The target is a bacterial VapC family toxin from a type II toxin-antitoxin system.

Target sequence: MKQKVYIETSVVSYLSGRLSRDIVIVGRQEITRGIWPLLIERFDCYISALVREEVERGDPDAAGSRLAALAGMTALAISDEARDLAKAMIRNRLMPPRFAEDALHIAIAAVNGMDYVLTWNFRHINNVQIKVKIESFLESYGYEPPLVCSPEELFGEWP

Starting minibinder: MDPRELVEELLNSDDENPFERLIELYKMFLEMRAENGYLNDEQKESREARFERIIEYLKESGNYDPEKVKEFARMMLRILEYYEELKEARQ

Predicted complex (target, then binder):
């Protein structure tokens, strides 16, 4: 059985479009584009209605090509269960309210049994103690927590 | 030049002018993608031109961050090593 990967909006954003003027973002764009064929081959990949909405809300010049790259992927719904879980995460101060959409991404993934959340942008949860608190919280609600990681981390314990 | 050696130079260099090494590294990366069938010549040339413009912006602004250069170099090496692993797996 292939493992299930939830692809968060930042990964989709780097998949196509012009190279950034920020050289670190260029590197992230090229990592994302370089590993994309393997990701699609080796994993069951998912997005959500939230990802689609965020892509449509972003750069209009790039939105079409980004949405086209996601054609054929299963888009998970934003269920009431996921909304309630995300609200509980914020209420319990696992992350600040300004990151409510990040909490919702994690909640959608957890509710739907994803093995990974693939993202470039969850820098506020790069702390091991914060990750452990989120995992323990999700477990206390009866979910097996997804592993939150970057494309570099998922493929990048390079020799 | 070996991309590992080029990246080591970027990581350890006191050179205030890393720009030619960055362009060289990125061209190595694009050549590897083309060899693996991920880019045609037109796409390769277009990306080279875009990257050269990015480097020119960094040179003209005088506002580049050496730590960002090192981070980029590490990312390019990781991708180059990934492609080498793919090539070995096909054999």

All structures and mutational effects here are computed predictions, not measurements.

## Variant 1: M75I

In summary, M75I is a predicted setback. On binder helix 4, methionine lies against target V24, G27, R28 and I31. Isoleucine keeps only I31 and adds E152, suggesting that a shorter, branched chain cannot follow this surface. The starting design remains the template.

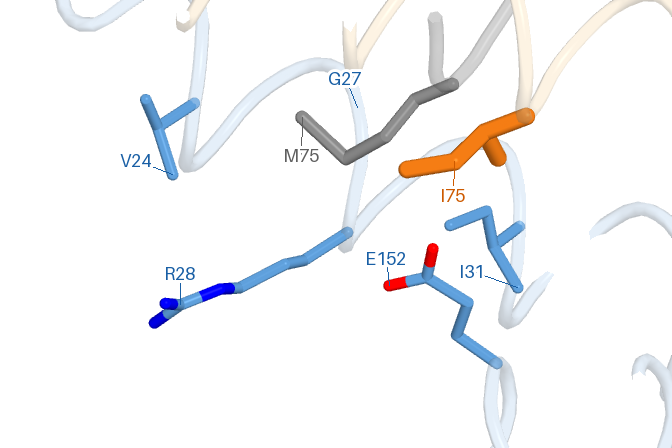
M75I, with the old side chain gray, the new one orange, and target V24, G27, R28, I31 and E152 blue. These views use one predicted model apiece and draw its polar contacts as dashes; only those that persist from model to model count as bonds in the text.

## Variant 2: R50K

One would expect R50K to bind more weakly than the template. Despite the nearby positive charges of target R18 and R21, this helix 3 arginine rests on target L19 and hydrogen-bonds to its backbone. Lysine loses the bond and most of the packing, which probably explains the cost.

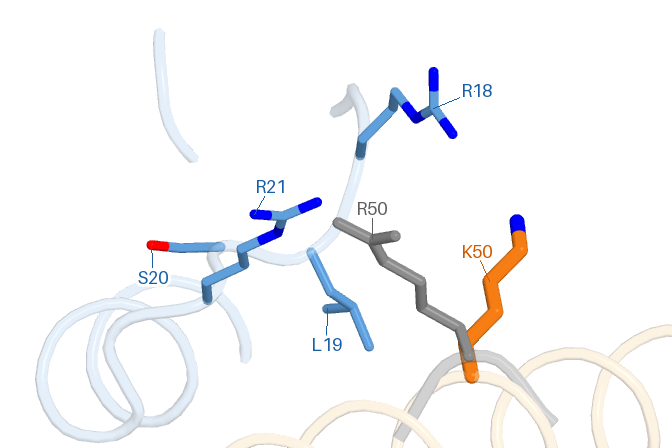
R50K beside target R18, L19, S20 and R21.

## Variant 3: E85V

The computed verdict on E85V is inconsequential. The helix 4 glutamate has no stable partner and valine only grazes target P159, so little is at stake. The template keeps E85.

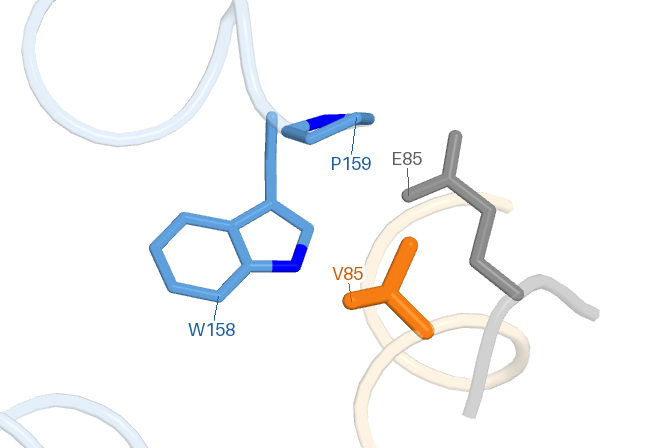
E85V near target W158 and P159.

## Variant 4: F72L

With F72L, predicted binding comes out stronger than the template's. On helix 4, phenylalanine presses against target I23, V26 and G27, whereas leucine just brushes them. The pose shifts: binder R33 replaces binder R47 in a salt bridge to target E30, and binder F51 reaches target L19. The smaller side chain may let the helices settle better. This becomes the template.

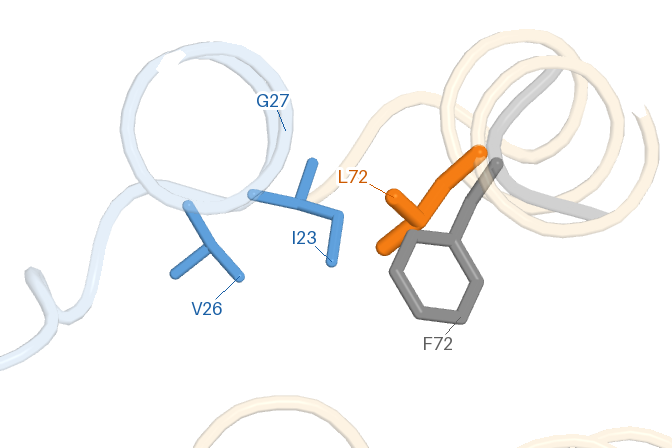
F72L by target I23, V26 and G27, with the old binder superposed on the new pose.

## Variant 5: Y26H

Y26H amounts to a neutral change in the prediction. From helix 2, both rings lie against target E30 and hydrogen-bond to it, so histidine seems an adequate substitute. The template retains tyrosine.

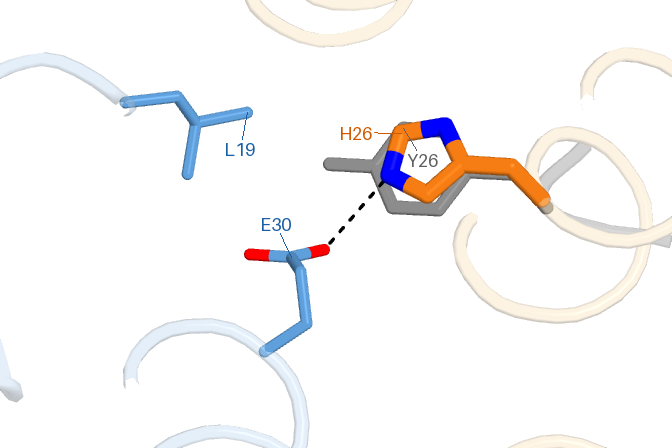
Y26H with target L19 and E30.

## Variant 6: Y83A+E85K+L86V

This variant is expected to bind less tightly than the template. Y83A removes helix 4's hydrogen bond to the target G34 backbone and a contact with L38. Binder K85 bonds to the target P159 backbone, and position 86 skims target E41 instead of L38. Losing tyrosine is a plausible cause, though not an isolated one.

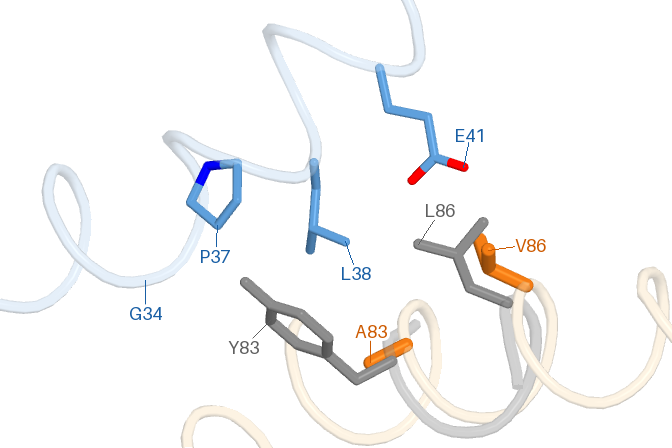
Y83A+L86V near target G34, P37, L38 and E41.

## Variant 7: F51V

The predicted verdict on F51V is strongly detrimental. The helix 3 phenylalanine covers target L19 and V26, which valine scarcely reaches, and binder Y26 loses its hydrogen bond to target E30. This hydrophobic patch appears to need bulk.

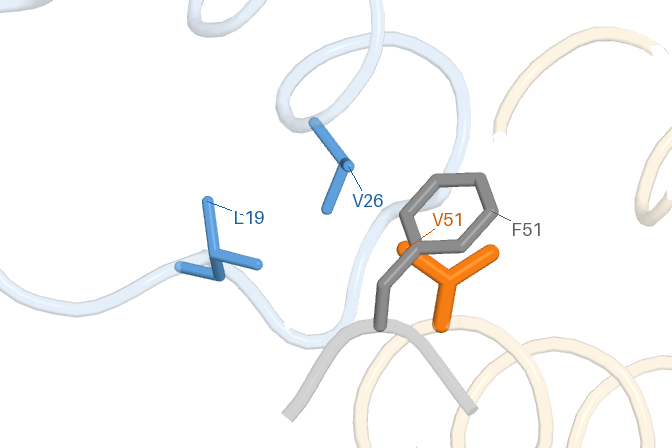
F51V facing target L19 and V26.

## Variant 8: Y26L+F51L+R90S

With these three mutations, modelled binding comes out far weaker. Binder L26 cannot hydrogen-bond to target E30, L51 makes only glancing contacts, and S90 gives up a salt bridge to target E41. The loss cannot be assigned to any one of them.

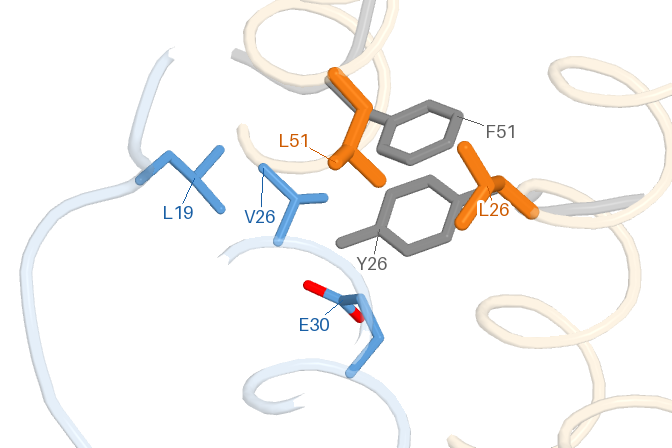
Y26L+F51L with target L19, V26 and E30.

## Variant 9: Y57E

Y57E is, in short, predicted to be neutral. Tyrosine's packing against target R21 becomes a salt bridge, while binder R33 loses its bridge to target E30. The changes may cancel, and the template keeps Y57.

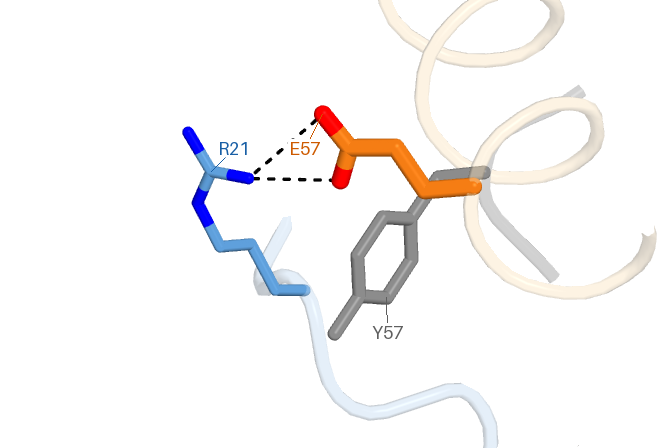
Y57E beside target R21.

## Variant 10: I54A

One would expect I54A to bind far more weakly than the template. The helix 3 isoleucine spans target L19 and V26, but alanine reaches only L19. Binder R50 also moves its hydrogen bond from the backbone of target L19 to G17, so the lost bulk may unsettle neighbouring contacts.

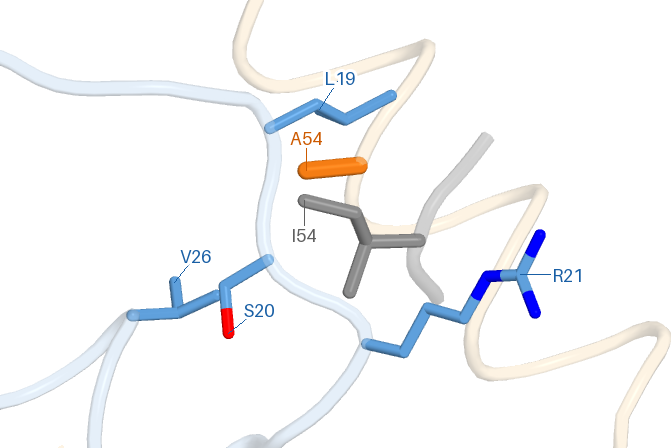
I54A among target L19, S20, R21 and V26.

## Variant 11: L72Y

The computed verdict on L72Y is severely detrimental. Leucine's light contacts give way to a ring against target G27, and binder F51 loses target L19. Glycine leaves the target backbone exposed, and a large ring with a polar tip is probably hard to accommodate against it.

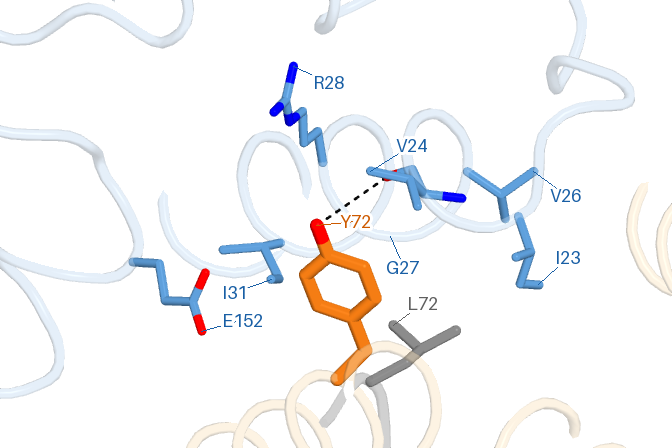
L72Y near target I23, V26, G27 and I31.

## Variant 12: I79Y

With I79Y, predicted binding comes out much weaker. The helix 4 isoleucine nestles against target G34, I35 and F155. Tyrosine may be too large for that space, but the variant cannot be placed reliably on the target, so its contacts are unknown.

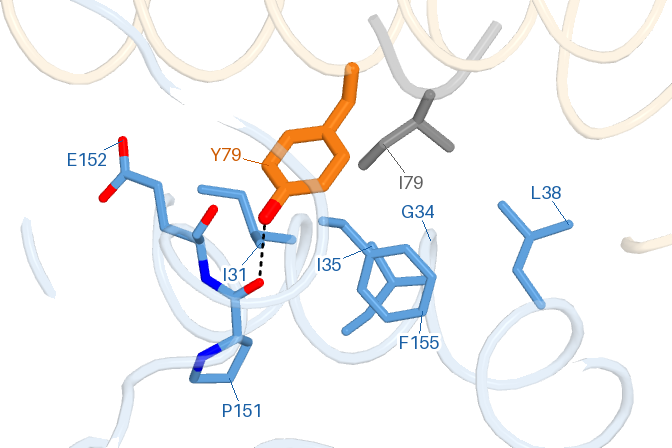
I79Y with target I31, G34, I35 and F155.

## Variant 13: R33F+K68D+M75Q

Together these make a large predicted setback. Binder F33 forfeits the salt bridge to target E30, D68 still meets target V24, and Q75 keeps target I31 and E152 but loses F155. A polar amide may suit this largely hydrophobic patch poorly, although its effect is not separated from the others.

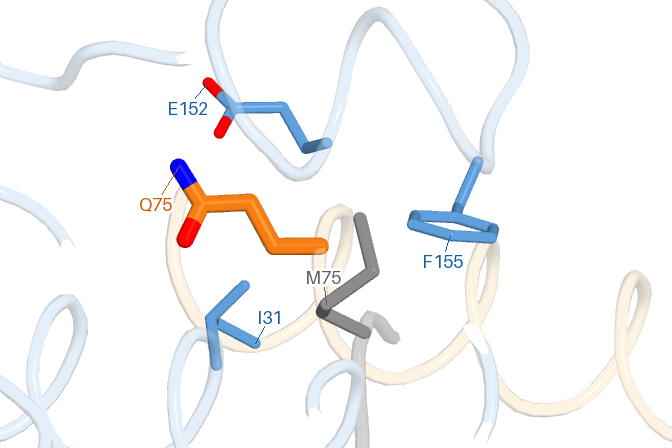
M75Q against target I31, E152 and F155.

## Variant 14: R50W

R50W is expected to bind far less tightly than the template. Yet tryptophan preserves both the packing and the backbone hydrogen bond at target L19, adds packing against R18, and removes a like-charge pairing. The contacts do not explain this result.

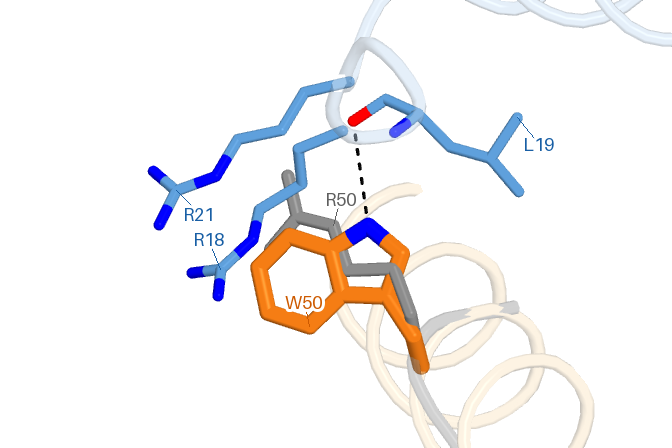
R50W beside target R18, L19 and R21.

## Variant 15: L72F+Y82F+L86A

The modelled verdict on this combination is detrimental. Binder F72 restores several starting contacts, F82 keeps its packing but loses the hydrogen bond to target W158, and A86 no longer brushes target L38. Reversing F72L probably contributes, though the other two may as well.

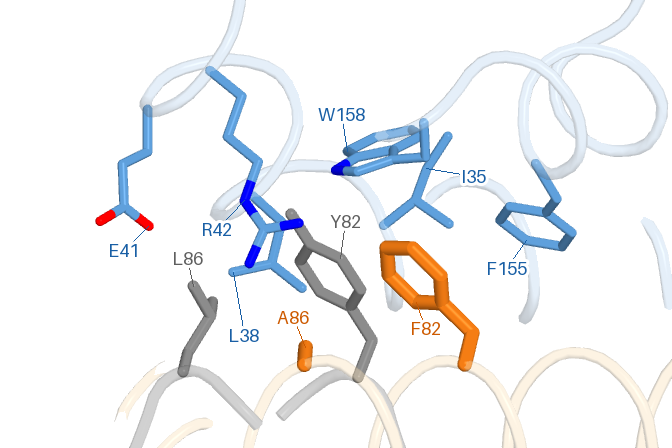
Y82F+L86A near target L38, F155 and W158.

## Variant 16: L30K+R50E+Y83R

With this trio, computed binding comes out far weaker. Binder K30 and R83 form salt bridges to target E30 and E41, and binder E50 still holds target L19. However, the tyrosine contacts with target G34 and L38 disappear, as does binder R33's bridge to target E30. New charge pairs apparently do not compensate.

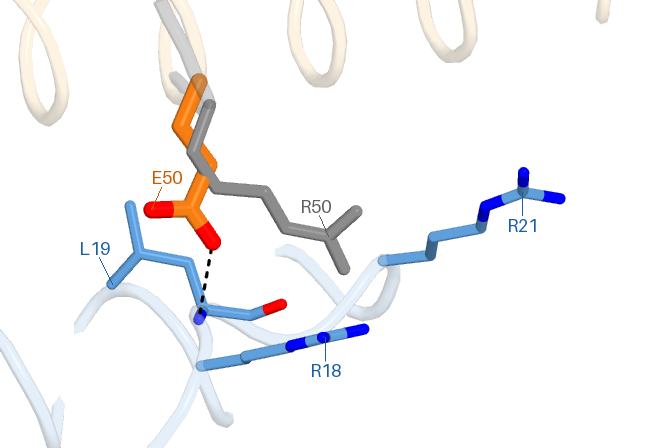
R50E with target R18, L19 and R21.

## Variant 17: R53E+I54A+L58I

Together these make a predicted improvement and become the template. On helix 3, A54 again loses target V26, while I58 keeps target I23 and adds R21. Position 53 has no stable contact before or after, and binder Y38 gains a hydrogen bond to target E41.

Since I54A alone is very costly, one or both companions must change its context. Isoleucine may supply replacement packing, or glutamate may suit the arginine-rich target loop at longer range.

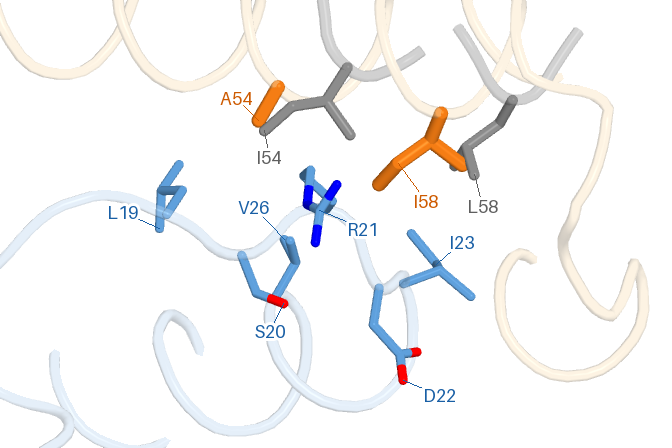
I54A+L58I by target L19, R21, I23 and V26.

## Variant 18: K68D+Y83A+E85K

One would expect this variant to bind more weakly than the new template. Binder D68 stays against target V24, K85 finds no lasting partner, and A83 loses target G34 and L38. Suspicion again falls on Y83A, but variant 6 also shares E85K, so the cause remains unproven.

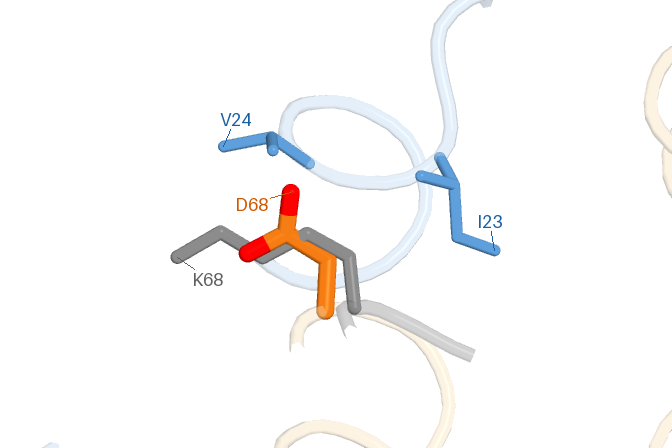
K68D beside target I23 and V24.

## The final design

The best design is variant 17, carrying R53E+I54A+L58I+F72L, with predicted binding far better than the start's.

Final sequence: MDPRELVEELLNSDDENPFERLIELYKMFLEMRAENGYLNDEQKESREARFEEAIEYIKESGNYDPEKVKELARMMLRILEYYEELKEARQ

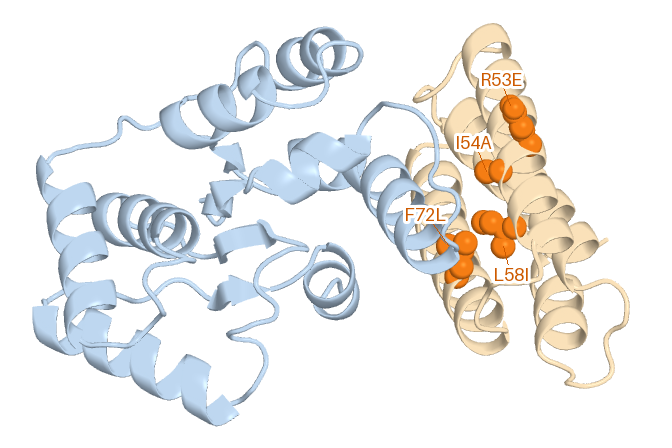
The final complex, with the target pale blue, the binder pale orange and the mutated side chains as orange spheres.

The predictions favor a hydrophobic face with carefully matched side-chain sizes. On the binder, that means a large F51 over target L19 and V26, a modest L72 opposite target G27, and flexible M75 and compact I79 against target I31 and F155. Binder A54 is favored only in the company of E53 and I58.

Around this core, they favor rings that also hydrogen-bond: binder Y26 or H26 to target E30, and probably binder Y82 to target W158 and Y83 to the target G34 backbone. Arginine fares best at binder position 50, although it is not among the final contacts.

The changes to avoid are shrinking binder position 51, placing aromatics at 72 or tyrosine at 79, substituting isoleucine at 75, and counting on added salt bridges to replace lost packing.